Biochemist: The target is an SH3 domain-containing protein from Micromonospora: MLSLTAAPAHASWHAANVGGSGVNVRDCYHPTNPPWPGTSCRLQATLAPGTAVHVVCQYVGELVNGDTIWDYIVYPGGEGYAADYYLDTHTTWYRMPWVDECDY

The starting antibody Fv is: VH: EVQLEESGPELVRPGTSVKISCKASGYTDRINWIGWVKQRPGHGFEWIGDINLFFGFTTNNEKFRGKAILTADTSSSTAYMQLSSLTSEDSAVYFCARRQRGTFEYAYWGQGTSVTVSS VL: DIVLTQAAFSNPVTLGASASISCRSSKSLVDSDISPYFYWYLQKPGQSPQLLIYQISNRASGAPDRFSGSGSGTDFTLRISRVEAEDVGVYYCAQSYDGTYTFGGGTKLEIK

Predicted structure:
Amino acid sequence: MLSLTAAPAHASWHAANVGGSGVNVRDCYHPTNPPWPGTSCRLQATLAPGTAVHVVCQYVGELVNGDTIWDYIVYPGGEGYAADYYLDTHTTWYRMPWVDECDY
Amino acid sequence: EVQLEESGPELVRPGTSVKISCKASGYTDRINWIGWVKQRPGHGFEWIGDINLFFGFTTNNEKFRGKAILTADTSSSTAYMQLSSLTSEDSAVYFCARRQRGTFEYAYWGQGTSVTVSS
Amino acid sequence: DIVLTQAAFSNPVTLGASASISCRSSKSLVDSDISPYFYWYLQKPGQSPQLLIYQISNRASGAPDRFSGSGSGTDFTLRISRVEAEDVGVYYCAQSYDGTYTFGGGTKLEIK
Repeated sequence: MLSLTAAPAHASWHAANVGGSGVNVRDCYHPTNPPWPGTSCRLQATLAPGTAVHVVCQYVGELVNGDTIWDYIVYPGGEGYAADYYLDTHTTWYRMPWVDECDY
Repeated sequence: EVQLEESGPELVRPGTSVKISCKASGYTDRINWIGWVKQRPGHGFEWIGDINLFFGFTTNNEKFRGKAILTADTSSSTAYMQLSSLTSEDSAVYFCARRQRGTFEYAYWGQGTSVTVSS
Repeated sequence: DIVLTQAAFSNPVTLGASASISCRSSKSLVDSDISPYFYWYLQKPGQSPQLLIYQISNRASGAPDRFSGSGSGTDFTLRISRVEAEDVGVYYCAQSYDGTYTFGGGTKLEIK
């Protein structure tokens, strides 16, 4: 049975893949709000190109190669912030409107 | 508040398998990881692995490879652990616990499931 | 593998006195670029574990303020000021620095 809907999924998260450069996953947890993701955050892991990840929320943080968006990702083996520039999200200037803003 | 309810006690025979459950209720999100921990007298706690309830991803202790398989049913917010090829060394209390986002502590624990492997 | 070592019991303590529980890691756990994934849990007789301290020194919600944690490198300490009867149980340190979890063997606190 084919669905006639071309409407976007109602998920508040986005599936993405790590781009050709790989990506660093970072712990930017700050219990005294707000989060401010950036390259000074602790390195948790480095993901290889092509790794599938789930972007569960986004936040504005340090500018990386023209992109201020940082993604909180969940993947096999972990979670953390990654600079959106290195993912294949295809947005560079703004949060994806269907993905939640991070509040941690 | 988050609550974790584990399935009841199990009395099973050697060489068989058992599947125990952990149902999460209360506040949940997509970063909801459930860990499983084994406790035996004289052996302390042994971490078995974590599973993400929404995406089904796991992080597993290599020591339990081939012994424990973690699965989840997102629609019921329930994590499962199947133990196979049971021996007396698998007799223990098995806890599930919710791993906190970002800081990774187990802040909420189930009541424990006693598994007794007896001939 | 990171091994956490605890003495099996503390010296018995009188009510109202202070107690300290030590945990030693086989590998240094504190690095200037790494968040501290180190925890303390209490298991009272017949109960599930409960979180007392996360990130070395942060008290969990509901943990009494007489509990405090400290340490760095390989040596970590849980301090209990003014010990109460309800503090009887086994105290476990734990870590998740490499994405795996390990627990110390537990230290039993006894009241005399």

Structural biologist: All the structures and binding outcomes here are computed, and none has been measured.

Biochemist: With each chain numbered sequentially, do VH F57L, R99Q and G102L favour binding or disfavour it?

Structural biologist: They are predicted to disfavour it, so the starting design stays as the baseline. Neither design can be placed reliably on the target, which leaves no contacts to explain why.

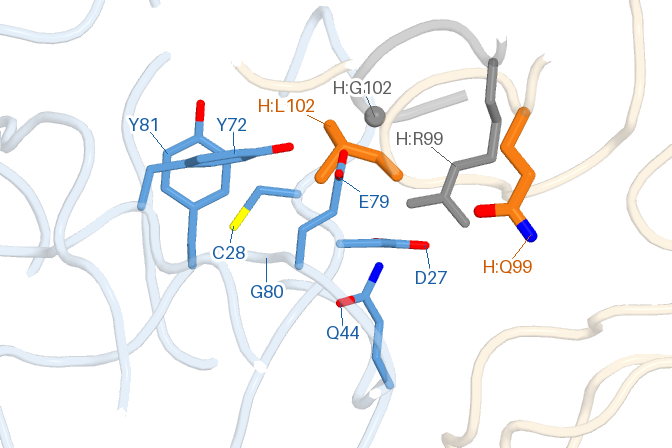
VH G102L and R99Q near target Tyr72 and Glu79, with old side chains gray, new ones orange and target residues blue. The close-ups each come from a single predicted structure, whose polar contacts are dashed; the text follows the consensus of the predictions, so the two can differ.

Biochemist: What happens to affinity with VH R30K and F55V plus VL S35T?

Structural biologist: Predicted affinity falls, and the baseline stands. The variant trades an aromatic ring for a small branched side chain alongside two conservative substitutions, but its binding mode is too uncertain to suggest a cause.

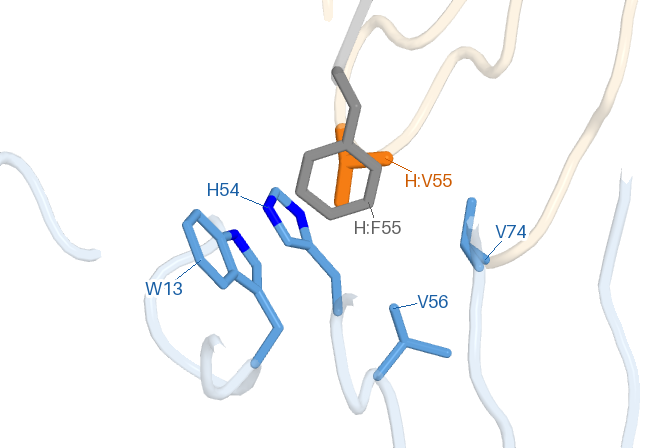
VH F55V with target Trp13, His54, Val56 and Val74.

Biochemist: How does VH F57Y affect the thermodynamic favourability of binding?

Structural biologist: It goes up in the prediction, and this variant becomes the baseline. A credible binding mode now appears, in which VH Tyr57 in CDR-H2 hydrogen-bonds to target His54 and lies against Val74, Tyr75 and Pro76. The only addition is a hydroxyl, which probably anchors the ring by reaching the histidine.

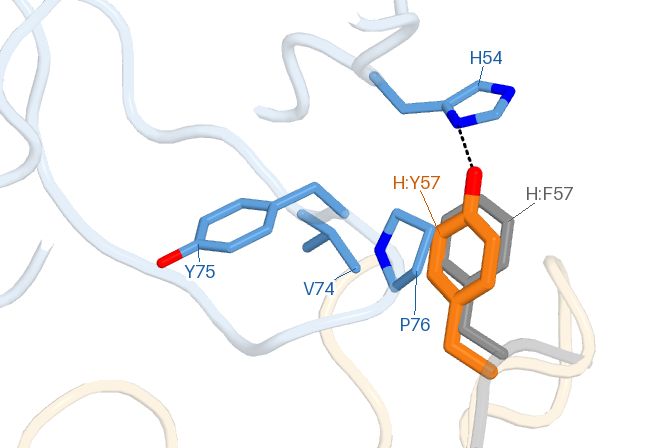
VH F57Y with target His54, Val74, Tyr75 and Pro76.

Biochemist: True or false: a variant with VH R30N plus VL I34Y and G99W binds about as well as the baseline.

Structural biologist: False; it is predicted to bind far better, and all three substitutions carry forward. In CDR-L3, VL Gly99 has no lasting contact, whereas the tryptophan hydrogen-bonds to target Asp27 and rests against Asp27, Arg42 and Gln44. An indole plausibly suits this patch by offering an NH to the acid and a broad face to the arginine. VL Tyr34 in CDR-L1 also leans on target Arg42, which the isoleucine only grazes.

VH Asn30 gives up the arginine's hydrogen bond to target Ser12 and contact with Trp13. Elsewhere, VH Trp33 meets target Glu79, VH Asn52 meets target Val74, and VH Thr58 forms a backbone hydrogen bond with target Gly77. No single substitution can take the credit.

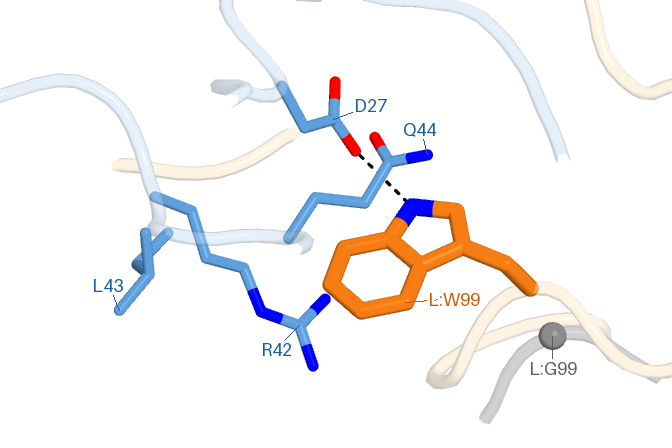
VL G99W with target Asp27, Arg42, Leu43 and Gln44.

Biochemist: Do VH Y57L, G102Y and T103Y help binding or hinder it?

Structural biologist: They hinder it greatly in the model and are dropped. Leucine cannot supply VH Tyr57's hydrogen bond to target His54. In CDR-H3, the backbone of VH Gly102 bonds to target Glu79 and VH Thr103 brushes it, so tyrosines might crowd that spot. The variant has no dependable placement to confirm this.

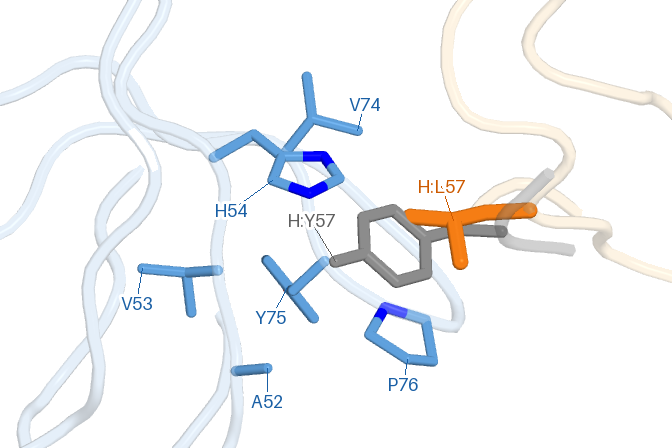
VH Y57L with target His54, Val74, Tyr75 and Pro76.

Biochemist: Where does affinity go with VH Y57P and T59I plus VL D33S?

Structural biologist: It is predicted to fall sharply, so the baseline stays. VH Pro57 keeps only target Tyr75 among the tyrosine's partners. VH Ile59 sits against target Gly77 as the threonine does, and VL Ser33 just reaches target Arg42, where the aspartate has no regular partner. The salt bridge from VH Arg99 to target Glu79 also disappears, probably compounding the losses in CDR-H2.

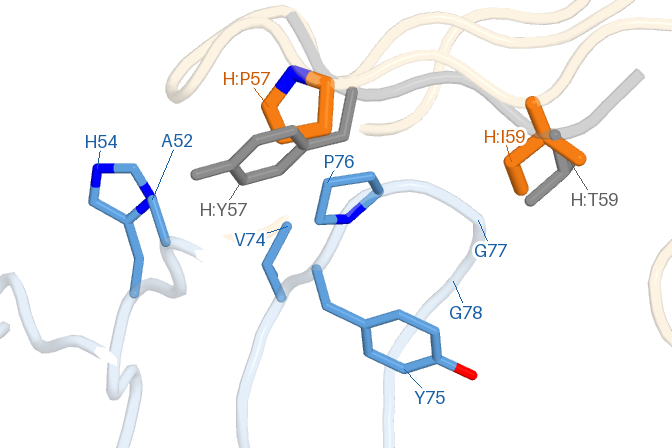
VH Y57P and T59I with target His54, Tyr75, Pro76 and Gly77.

Biochemist: Does binding become more or less favourable with VH F55M?

Structural biologist: Far less, by the prediction, so phenylalanine stays. VH Phe55 nestles among target Trp13, His54, Val56 and Val74, while the methionine variant finds no convincing placement. Hydrophobicity alone seems insufficient: this patch probably needs a flat, rigid ring.

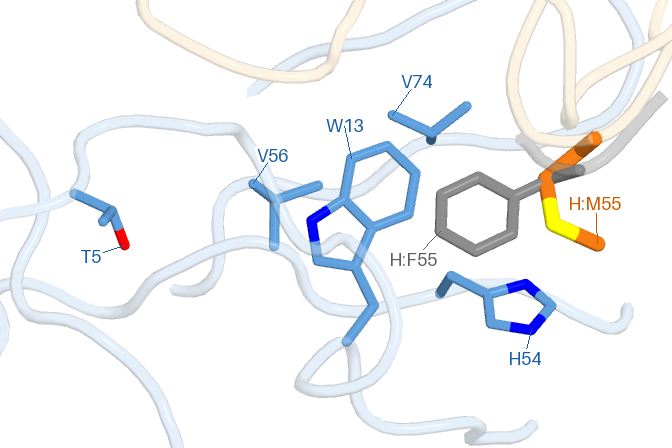
VH F55M with target Trp13, His54, Val56 and Val74.

Biochemist: Suppose I claim that VH Y57R with VL Y34V leaves binding about equal. True or false?

Structural biologist: False; predicted binding is far worse, and neither is kept. The substitutions remove the VH ring beside target His54 and Pro76 and the VL ring against target Arg42. Either loss could matter, but the modelled complex is too uncertain to show what replaces them.

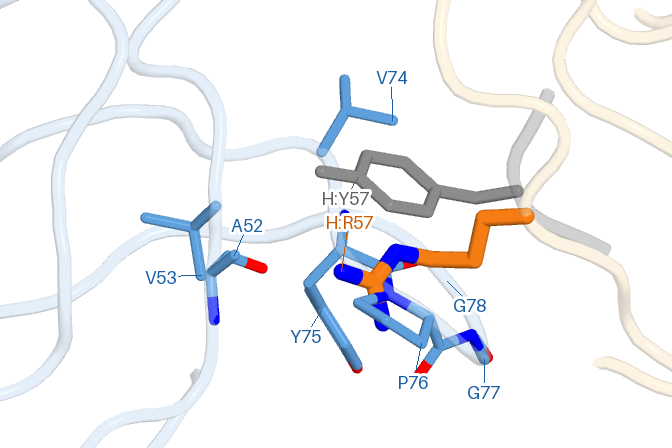
VH Y57R, overlaid on the baseline's pose, near target Val74, Tyr75 and Pro76.

Biochemist: Do VH F54L and Y57W favour binding or disfavour it?

Structural biologist: They are expected to disfavour it strongly, leaving the baseline in place. VH Trp57 keeps the tyrosine's packing partners but loses the hydrogen bond to target His54. VH Leu54 skims target Trp13, whereas the phenylalanine has no consistent contact in this baseline. New hydrogen bonds form elsewhere, but the one from VH Thr58 to target Gly77 goes. Aromatic packing at VH position 57 may not be enough, though the second substitution clouds that inference.

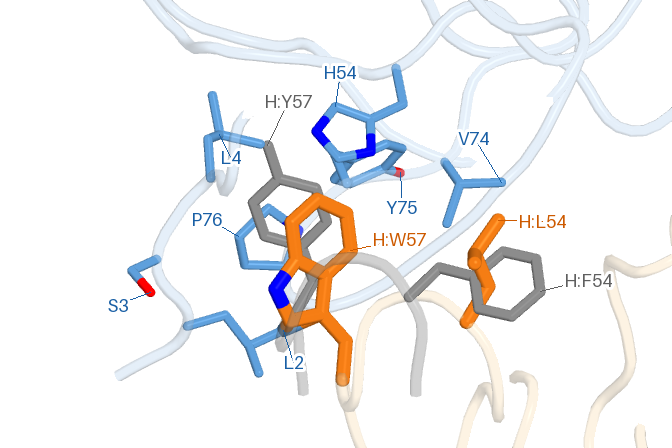
VH Y57W and F54L with target Leu4, His54, Val74 and Pro76.

Biochemist: What happens to affinity on introducing VH F55A and R101K plus VL Y97A?

Structural biologist: Computed affinity drops steeply, and the variant is set aside. VH Ala55 only grazes target Trp13 and His54, vacating most of the phenylalanine's patch. VH Lys101 retains the arginine's contact with target Tyr72 but loses Val56. VL Ala97 loses the tyrosine's packing and backbone hydrogen bond with target Arg42. The antibody also shifts, perhaps because both chains lose support.

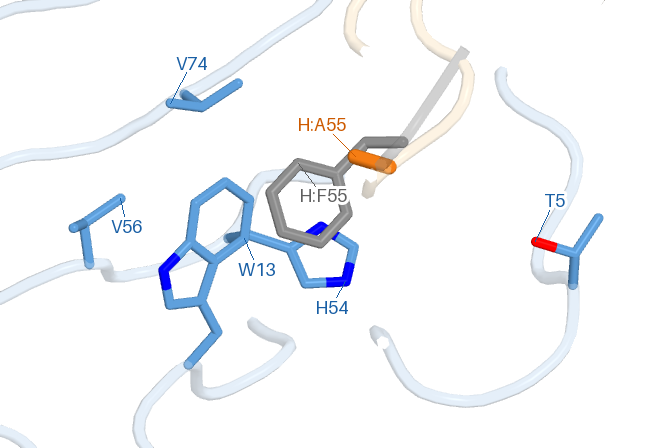
VH F55A with target Trp13, His54, Val56 and Val74.

Biochemist: How is the favourability of binding affected by VH Y57I plus VL Y37D and Y97F?

Structural biologist: It goes far down in the model, so none carries forward. VH Ile57 holds on to target Pro76 alone. VL Tyr37 packs against and hydrogen-bonds to target Asp27; the aspartate, possibly repelled by that acid, forms a salt bridge with target Arg42 instead. VL Phe97 loses hold of target Arg42, and the repositioned antibody lacks the salt bridge to target Glu79.

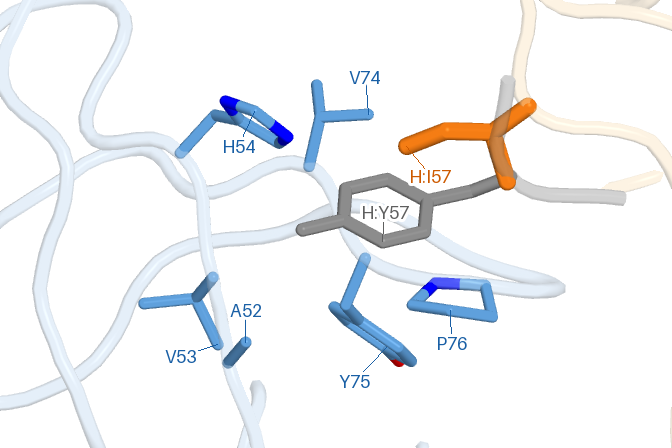
VH Y57I with target His54, Val74, Tyr75 and Pro76.

Biochemist: The variant with VH F104Y and VL D33N binds about like the baseline. True or false?

Structural biologist: False; it is predicted to bind better and becomes the baseline. VH Tyr104 lightly touches target Gln44 as well as Glu79, which the phenylalanine already brushes. VL Asn33 makes glancing contact with target Tyr29 and Asn33, where the aspartate makes nothing lasting. Removing a negative charge may help, but such faint contacts do not really explain the gain.

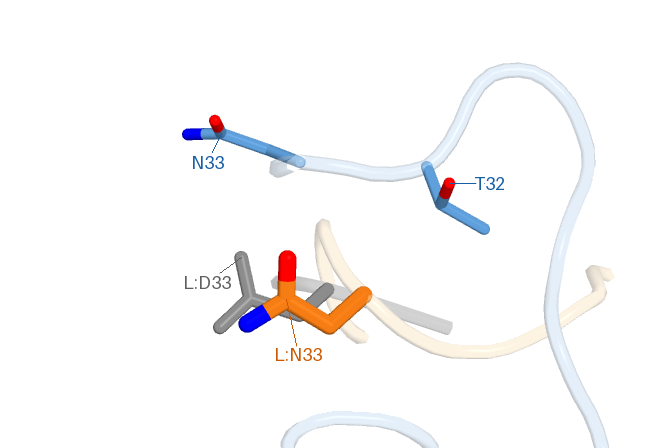
VL D33N with target Thr32 and Asn33.

Biochemist: Do VH Y57S and G102T plus VL S35D work for binding or against it?

Structural biologist: Strongly against, in the prediction, so the baseline holds. VH Ser57 loses the hydrogen bond to target His54 and only skims Val74, Tyr75 and Pro76. VH Thr102 preserves the backbone bond to target Glu79 and adds contact with Tyr29, but VL Asp35 loses the serine's contact with that same tyrosine. The antibody moves, and both the salt bridge to target Glu79 and VL Trp99's hydrogen bond to target Asp27 break. These losses apparently outweigh the new packing.

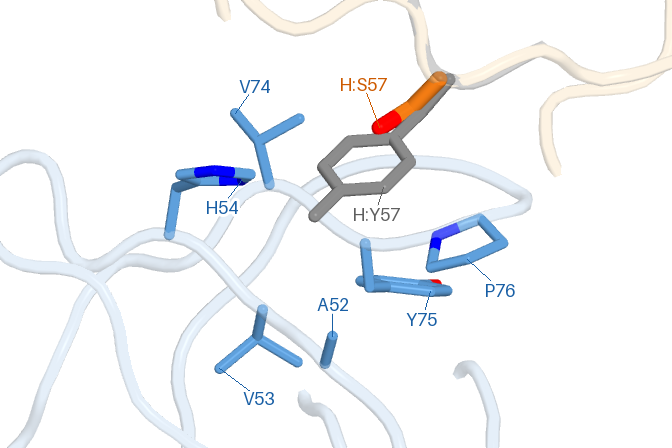
VH Y57S with target His54, Val74, Tyr75 and Pro76.

Biochemist: What becomes of affinity with VH R101Y and VL Y97S?

Structural biologist: Modelled affinity falls a long way, and both are discarded. VH Tyr101 meets target Tyr72 but misses Val56, which the long, flexible arginine also reaches. VL Ser97 scarcely contacts target Arg42, giving up the tyrosine's packing and backbone hydrogen bond. The links to target Gly77 from VH Thr58 and to target Glu79 from VH Arg99 go too, so the damage may extend beyond the substituted sites.

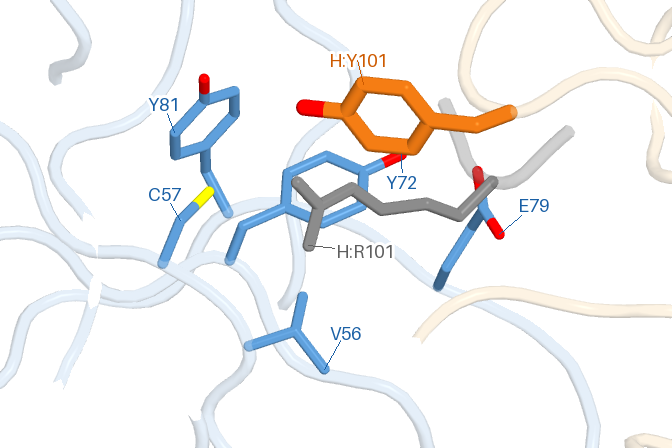
VH R101Y with target Val56, Tyr72 and Glu79.

Biochemist: How do VH I31F and VL Y34G change the favourability of binding?

Structural biologist: It is predicted to go down, and the baseline is unchanged. In CDR-H1, VH Phe31 extends the isoleucine's contact with target Val56 to Tyr72 and Val74. VL Gly34, however, replaces a ring against target Arg42 with fleeting touches on Asp27, Tyr29 and Arg42. The backbone bond to target Gly77 and salt bridge to Glu79 are lost again, and new hydrogen bonds elsewhere seem not to compensate.

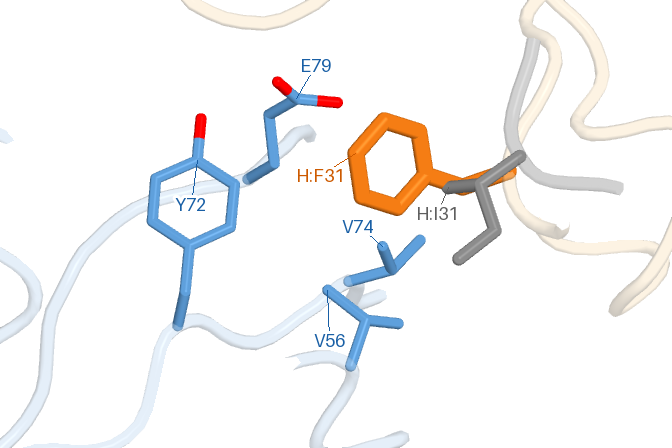
VH I31F with target Val56, Tyr72, Val74 and Glu79.

Biochemist: True or false: the VL I56V variant and the baseline bind about equally.

Structural biologist: False; the variant is expected to bind worse, so isoleucine stays. Neither side chain at this CDR-L2 position has a stable contact with the target, so the contacts offer no explanation.

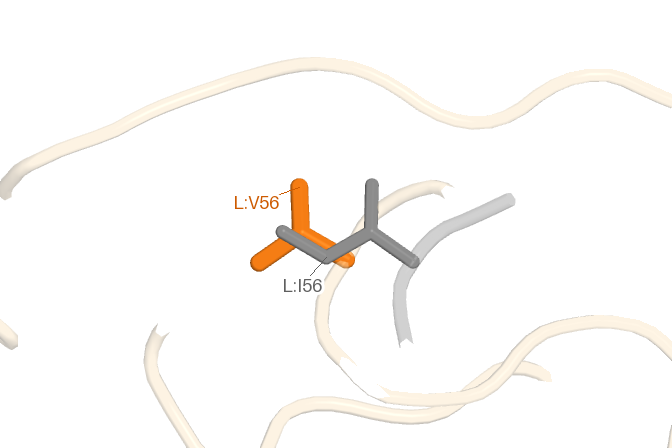
VL I56V, with no target residue near enough to be drawn.

Biochemist: Do VH N52F and VL Y34G favour binding or disfavour it?

Structural biologist: Neither, it seems from the prediction, so the baseline is retained. VH Phe52 adds target Val56 to the asparagine's contact with Val74, while VL Gly34 loses target Arg42. The antibody shifts: VH Trp33 gains a hydrogen bond to target Tyr72, and target Tyr29 passes from VL Ser35 and Pro36 to VH Thr103 and Tyr104. Gains and losses may roughly cancel.

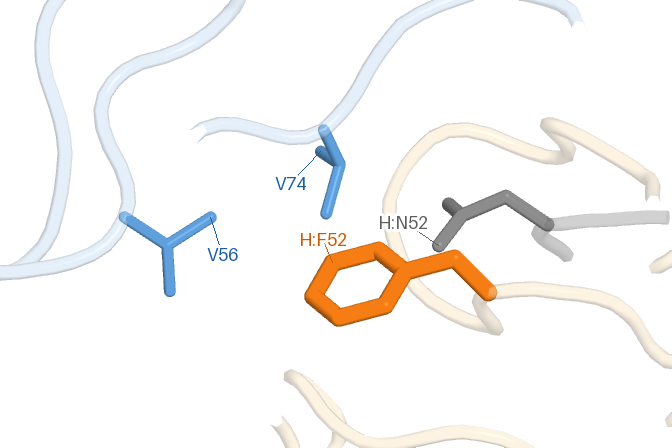
VH N52F with target Val56 and Val74.

Biochemist: What happens to affinity with VH F55S and G102Y?

Structural biologist: Predicted affinity falls heavily, and neither is adopted. Serine removes the ring from the patch around target Trp13 and Val56, and tyrosine may hinder the backbone's approach to target Glu79. Both ideas are tentative, since the variant has no reliable binding mode.

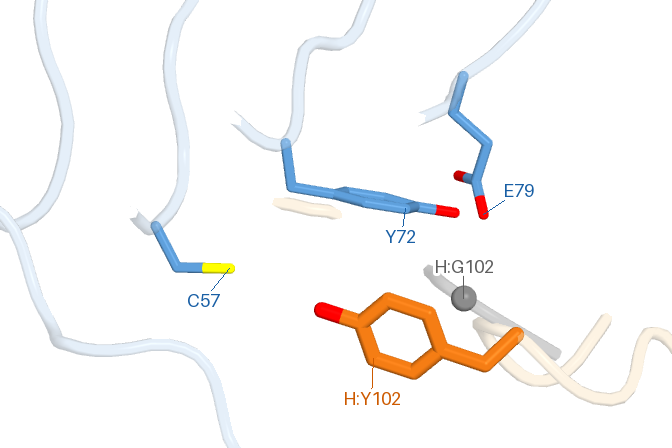
VH G102Y, overlaid on the baseline's pose, near target Cys57, Tyr72 and Glu79.

Biochemist: Which design comes out best overall?

Structural biologist: The one carrying VH R30N, F57Y and F104Y with VL D33N, I34Y and G99W. It has a confidently modelled interface and is predicted to bind far better than the start. Its sequence is: VH: EVQLEESGPELVRPGTSVKISCKASGYTDNINWIGWVKQRPGHGFEWIGDINLFFGYTTNNEKFRGKAILTADTSSSTAYMQLSSLTSEDSAVYFCARRQRGTYEYAYWGQGTSVTVSS VL: DIVLTQAAFSNPVTLGASASISCRSSKSLVDSNYSPYFYWYLQKPGQSPQLLIYQISNRASGAPDRFSGSGSGTDFTLRISRVEAEDVGVYYCAQSYDWTYTFGGGTKLEIK

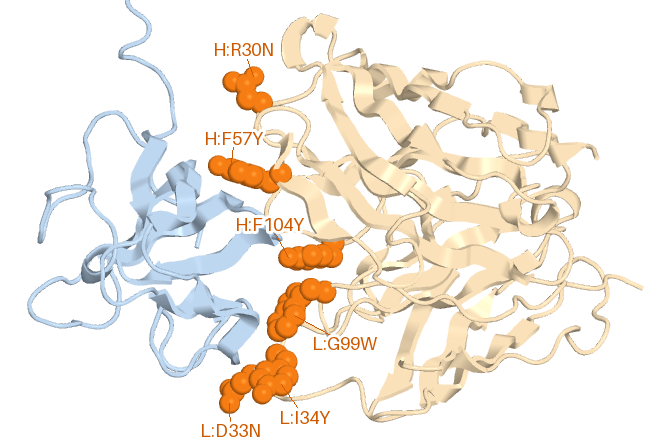
The whole final complex, with the target pale blue, the binder pale orange and side chains that differ from the start as orange spheres.

Biochemist: So what does this target want from a binder?

Structural biologist: The predictions favour particular aromatics in CDR-H2: VH Phe55 against target Trp13, His54, Val56 and Val74, and VH Tyr57 hydrogen-bonded to target His54 while covering Val74 to Pro76. Single substitutions support both choices. Beside them, the VH Thr58 backbone pairs with target Gly77. Target Glu79 takes a salt bridge from VH Arg99 and hydrogen bonds from VH Trp33 and the VH Gly102 backbone, while VH Arg101 spans target Val56 and Tyr72.

Around target Asp27 and Arg42, they favour aromatics that can also hydrogen-bond, namely VL Tyr37, Tyr97 and Trp99, with VL Asp98 supplying a salt bridge to the arginine. That reading rests on contacts and combined substitutions. VL Tyr34 joins them, though it appears dispensable when VH Phe52 is present.

The predictions argue against replacing VH Phe55 or Tyr57 and against trimming VL Ile56. Less directly, they discourage enlarging VH Gly102, changing VH Arg101 or VL Tyr97, and adding packing at the expense of the polar links to target Gly77 and Glu79.